# Tuning a minibinder for FliS, swap by swap

The target is the flagellar protein FliS from Stappiaceae.

Target sequence: MFEVLVEIVVDGGHGVRAYDACARAARVRIASEPENAAALTLIMYAAQGIVEAYDDQPLPVDGADALLENFRTMVRMLSEAYETGSIEAKLAAVNAFSVRLAKVAKNEL

Starting binder: MNIRELLEKVKEAKEKGSFEEMWKAGKEFVKSIGGTPISVIEDGDIIRILFIMDDDPENEIWILELDLKEDMFMEYPLR

Every structure and every effect on binding described here is computed rather than measured.

## Trial 1

Problem: What happens with F51Y and F73L in the binder's second and fourth strands?

Solution: Predicted affinity falls. Binder Phe73 packs against target Gly15, Leu59, Val61 and Ala64. Leucine keeps the backbone hydrogen bond to Leu59 but loses Gly15 and Ala64, suggesting it is too small. Binder Tyr51 gains a hydrogen bond to target Arg17, while binder Glu75 loses its salt bridge there.

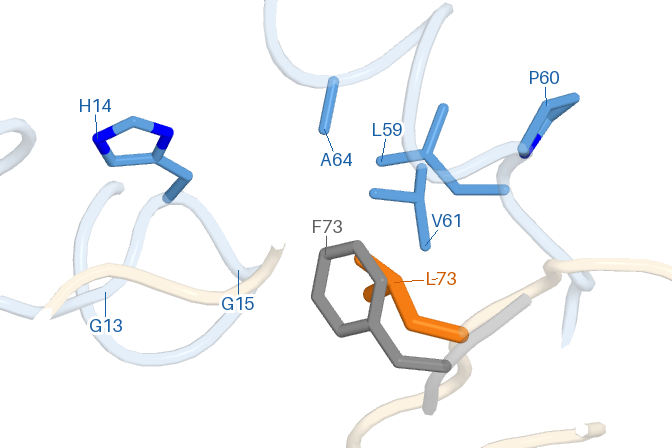
F73L near target Gly15, Leu59, Val61 and Ala64, with the old side chain gray, the new one orange and target residues blue. The close-ups each come from a single predicted structure, whose polar contacts are dashed; a bond that most other predictions lack is treated as absent in the text.

## Trial 2

Problem: How do the neighboring strand swaps M72Q and F73R fare?

Solution: They are predicted to destabilize the complex severely, and no reliable pose emerges. Binder Met72 originally rests on target Pro58, Leu59 and Pro60. Both swaps bring polar groups to largely nonpolar surfaces, a plausible but unconfirmed cause.

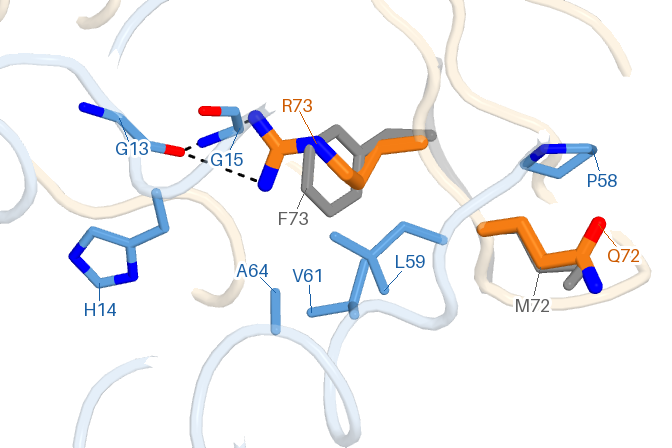
F73R and M72Q beside target Gly15, Pro58, Leu59 and Val61.

## Trial 3

Problem: What about I3F and R4K in the first helix, F29Y in the second, and M72F?

Solution: The predicted effect is negative. Binder Phe3 and Phe72 keep their predecessors' partners, and Tyr29 still only grazes target Gly13. Binder Lys4 preserves the salt bridge to target Asp65 but loses arginine's packing on Val61, which binder Leu7 now contacts. These small shifts leave the cause unclear.

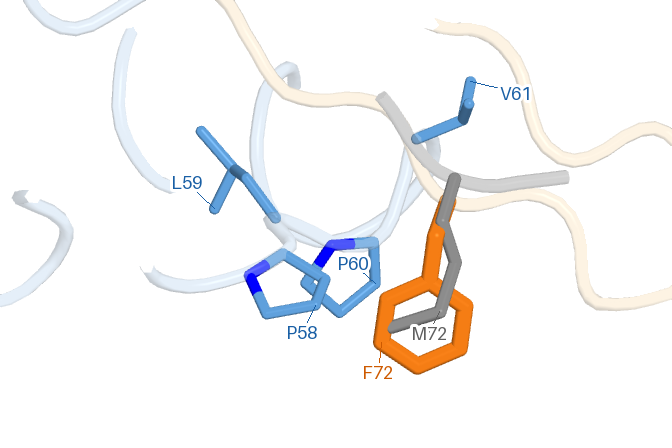
M72F alongside target Pro58, Leu59, Pro60 and Val61.

## Trial 4

Problem: How does the binder respond to R4I and E75N?

Solution: Predicted affinity drops sharply, and the model cannot place the binder with confidence. In the current lead, Arg4 pairs with target Asp65 and Glu75 with target Arg17. Neutral replacements cannot form those salt bridges, which may explain the loss.

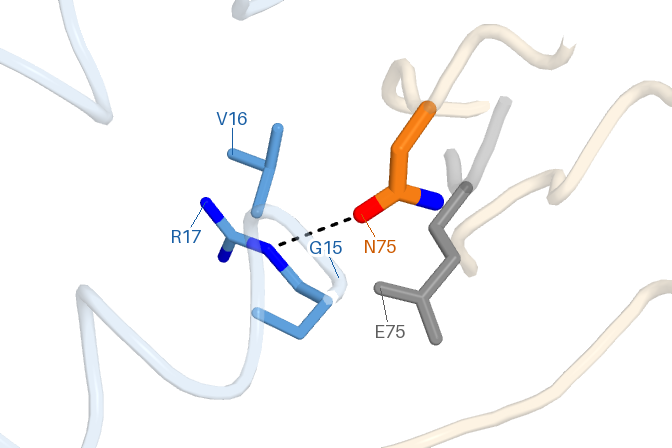
E75N near target Gly15, Val16 and Arg17.

## Trial 5

Problem: What follows from the strand swaps M53Y and M72T?

Solution: They are predicted to impair binding. Binder Tyr53 still packs on target Arg17, and Thr72 on target Pro58 through Pro60. However, Arg17 loses its packing with binder Trp62 and trades its salt bridge from binder Glu75 to binder Asp55. The bulkier tyrosine may be disturbing that cluster.

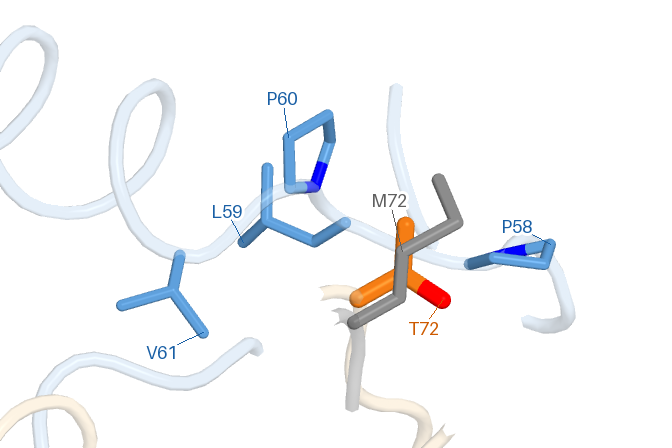
M72T next to target Pro58, Leu59, Pro60 and Val61.

## Trial 6

Problem: What if F73L is paired with D71T in the same strand?

Solution: Predicted affinity is much lower, with no trustworthy pose. Binder Asp71 and Phe73 normally form backbone hydrogen bonds with target Val61 and Leu59. The new residues could make these too, so thinner packing from leucine is one suspect.

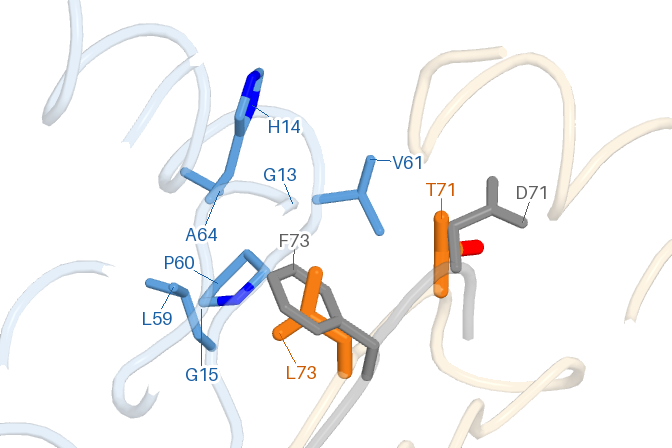
F73L and D71T near target Gly15, Leu59, Val61 and Ala64.

## Trial 7

Problem: How do the helix swaps I3K, L7F and F29Y combine with F73W?

Solution: The set is predicted to destabilize the complex. Binder Trp73 adds a hydrogen bond to the backbone of target Pro60 but loses Ala64. Binder Lys3 trades packing on target Val61 for a hydrogen bond to Gly13's backbone, while binder Phe7 settles against Val61. Binder Arg4 loses its bridge to target Asp65. The new contacts apparently do not repay the losses.

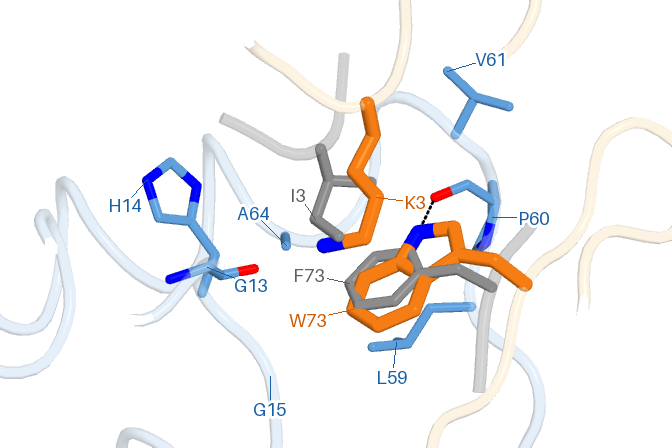
F73W and I3K among target Gly13, Gly15, Pro60 and Val61.

## Trial 8

Problem: What do I33L in the second helix and D71F, F73Y and E75R in the fourth strand do?

Solution: The predicted effect is strongly negative, and the binding geometry is uncertain. Binder Ile33 originally packs on target Gly12, which leucine might also manage. A likelier culprit is E75R, which swaps target Arg17's acidic partner for a like charge.

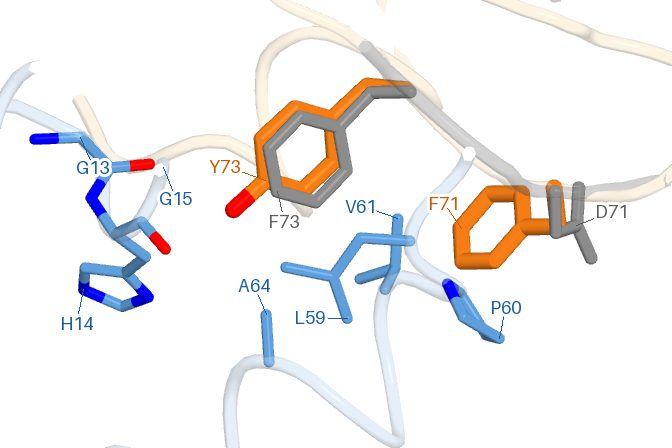
F73Y and D71F, overlaid on the earlier design's pose, near target Gly15, Leu59 and Val61.

## Trial 9

Problem: What comes of two smaller side chains, I3V and M72S?

Solution: Predicted affinity rises. Binder Val3 leaves target Val61 and brushes Gly13, while binder Ser72 only skims target Pro58 through Val61. Lighter contact does not obviously explain a gain, though less bulk may help the binder seat itself. Both swaps carry forward into the current lead.

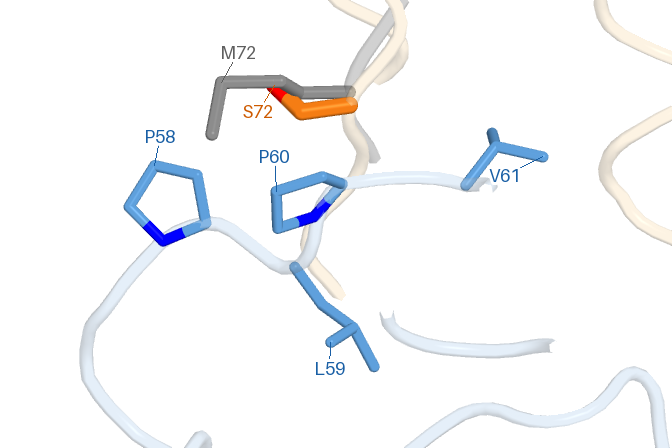
M72S beside target Pro58, Leu59, Pro60 and Val61.

## Trial 10

Problem: What happens with L7F, L66M in the third strand, D71R and E75D?

Solution: Together they are predicted to improve binding, and all four join the current lead. Binder Arg71 keeps the backbone bond to target Val61 and forms a salt bridge with Asp62, which binder Arg4 gives up. Binder Asp75 loses glutamate's salt bridge to target Arg17 but packs on Gly15 and Val16 and hydrogen-bonds to the backbones of Val16 and Arg17. Its shorter reach seems to suit this spot.

Binder Phe7 packs on target Val61, binder Val3 gains a backbone bond to target Gly13, and binder Met66 makes no lasting target contact. No single swap can claim the credit.

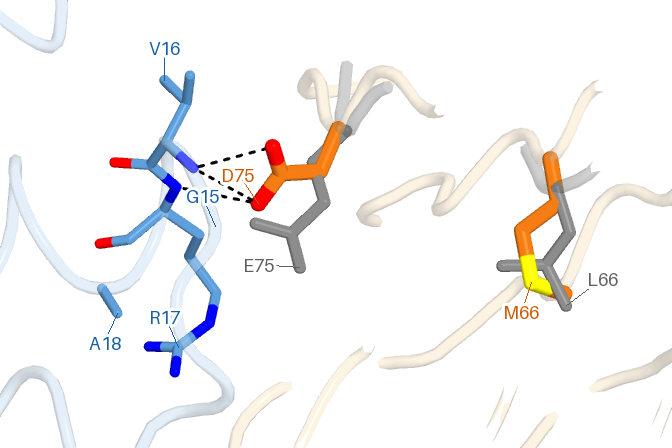
E75D and L66M with target Gly15, Val16, Arg17 and Ala18.

## Trial 11

Problem: What if F7L restores leucine while K24E reverses a charge in the second helix?

Solution: Predicted affinity is essentially unchanged, so the current lead stays. Binder Leu7 only grazes target Val61, but binder Arg71 now packs there, perhaps compensating. Binder Val3 loses its bond to target Gly13, and position 24 has no persistent target contact either way. Phe7 appears optional.

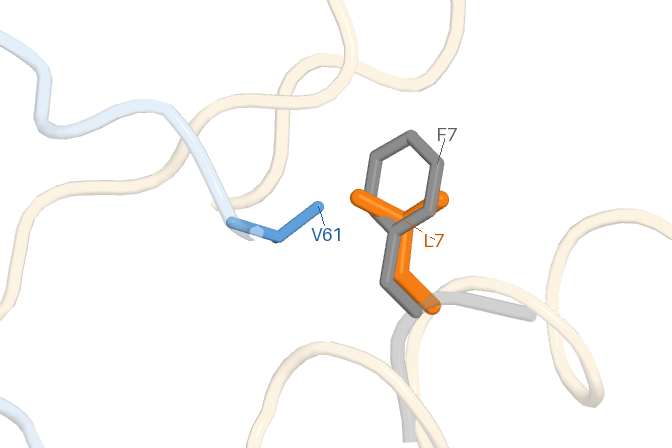
F7L next to target Val61.

## Trial 12

Problem: How do R71E and F73M play out in the fourth strand?

Solution: Predicted affinity falls steeply. Both backbone hydrogen bonds survive, which points to the side chains. Binder Glu71 puts a negative charge beside target Asp62, where arginine made a salt bridge. Binder Met73 packs only on target Leu59, giving up Gly15, Val61 and Ala64.

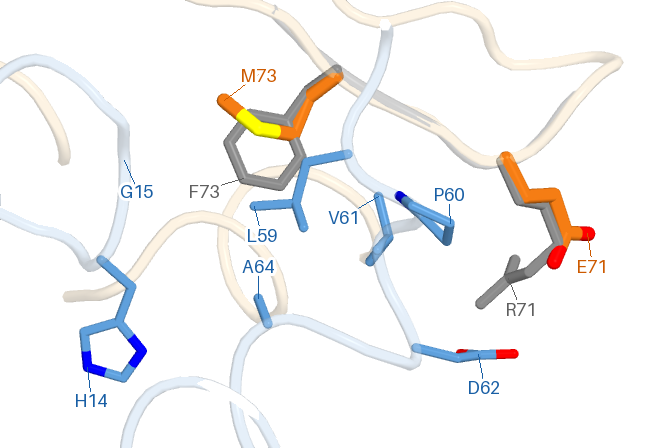
F73M and R71E near target Leu59, Val61, Asp62 and Ala64.

## Trial 13

Problem: What do the larger residues of V3Y and S72V bring?

Solution: They are predicted to impair binding markedly. Binder Tyr3 lies across target Gly13, His14 and Gly15 but lacks valine's backbone bond, and binder Val72 packs on target Pro58 through Pro60. Meanwhile, binder Phe73 loses target Gly15, and binder Phe51 loses target Arg17. The added bulk may displace more useful contacts.

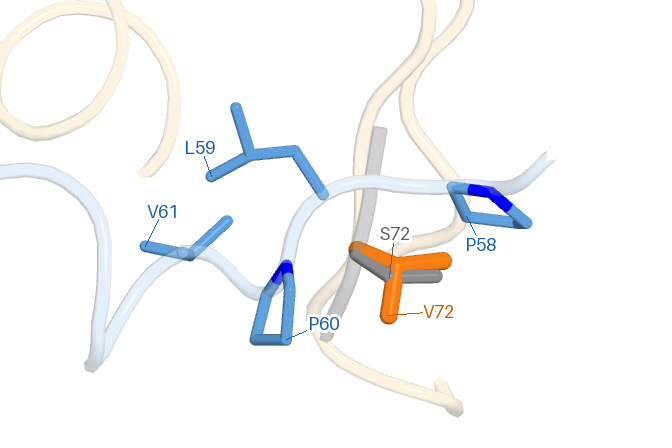
S72V against target Pro58, Leu59, Pro60 and Val61.

## Trial 14

Problem: How does the design handle the strand swaps M53S and M74D?

Solution: Predicted affinity is far lower. Binder Met74 packs on target Asp56, Gln57 and Pro58, whereas aspartate hardly reaches them and brings negative charge toward an acidic loop. That mismatch may outweigh the new bonds to target Arg17 from binder Ser53, Ile33 and Asp55.

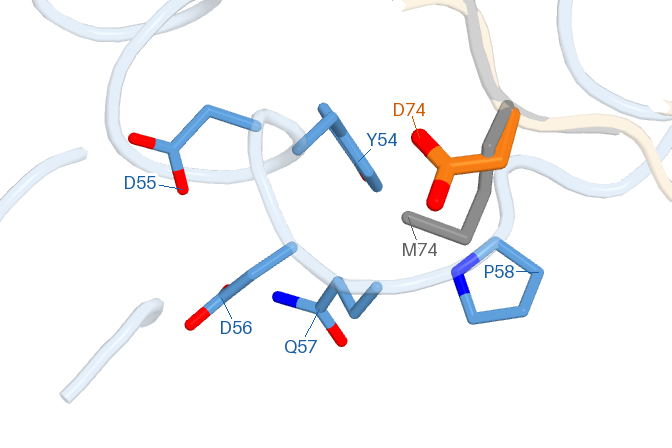
M74D along the target stretch from Tyr54 to Pro58.

## Trial 15

Problem: What results from combining F7D, F51L, R71L and M74L?

Solution: The combination is predicted to destabilize the complex greatly, leaving no dependable pose. Binder Asp7 replaces a ring that packs on nonpolar target Val61, and Leu71 cannot form a salt bridge with target Asp62. The other leucines may alter packing on target Arg17 and Pro58. Any of these could contribute.

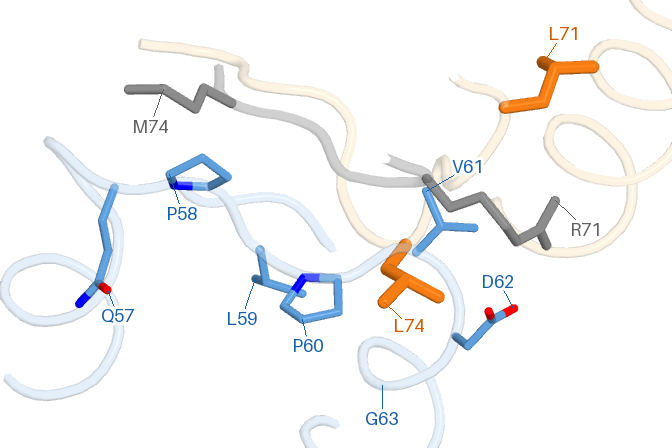
M74L and R71L, superimposed on the earlier design's pose, beside target Gln57 through Gly63.

## Trial 16

Problem: What about N2T in the opening loop and Y76R in the fourth strand?

Solution: The predicted effect is positive, and both swaps are kept. Binder Thr2 retains asparagine's packing on target His14 but not Gly13, and position 76 makes no sustained target contact before or after. Binder Phe29 also loses target Gly13, and binder Glu8 nears the like-charged target Asp62. These contacts do not explain the gain.

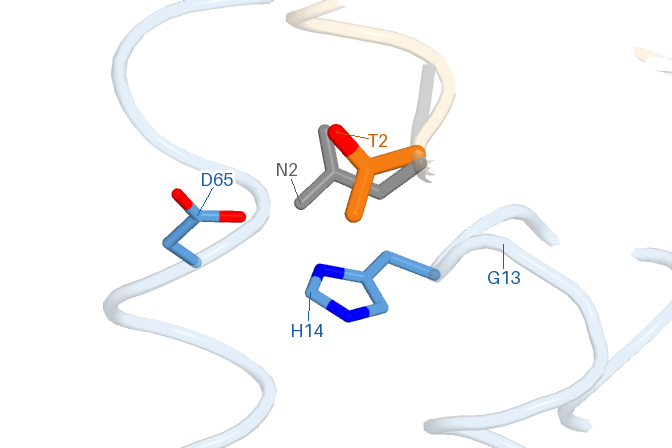
N2T near target Gly13, His14 and Asp65.

## What FliS wants from a binder

The best design overall carries N2T, I3V, L7F, L66M, D71R, M72S, E75D and Y76R. Its predicted affinity is far higher than the starting binder's, with a confidently modelled interface.

Final binder: MTVRELFEKVKEAKEKGSFEEMWKAGKEFVKSIGGTPISVIEDGDIIRILFIMDDDPENEIWILEMDLKERSFMDRPLR

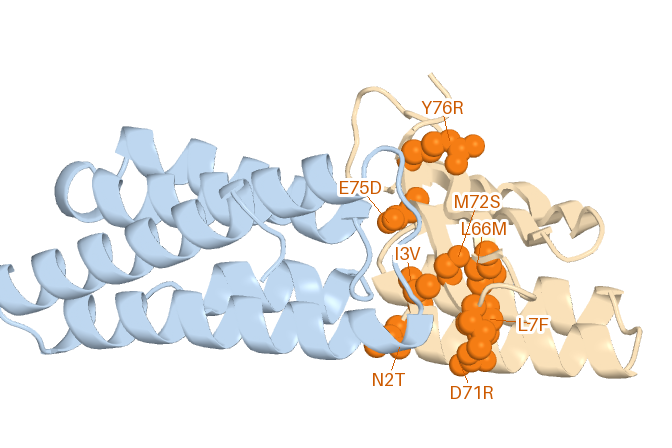
The final complex, with the target pale blue, the binder pale orange and side chains that differ from the start as orange spheres.

Since swaps always come in groups, these preferences are inferences. The predictions favor a fourth strand whose positions 71 and 73 form backbone hydrogen bonds with target Val61 and Leu59. Phenylalanine is preferred at 73, where every variant carrying a replacement fares worse. Along that strand, they favor arginine at 71 for target Asp62, a small serine at 72, methionine at 74 against target Pro58, and aspartate at 75 for the backbones of target Val16 and Arg17.

Elsewhere, the predictions favor a compact Val3 by target Gly13, Arg4 paired with target Asp65, and leucine or phenylalanine at 7 near target Val61. Binder Phe51, Met53 and Trp62 supply packing around target Arg17. They disfavor acidic residues at 7, 71 or 74, a positive charge at 73 or 75, and extra bulk at 3 and 72.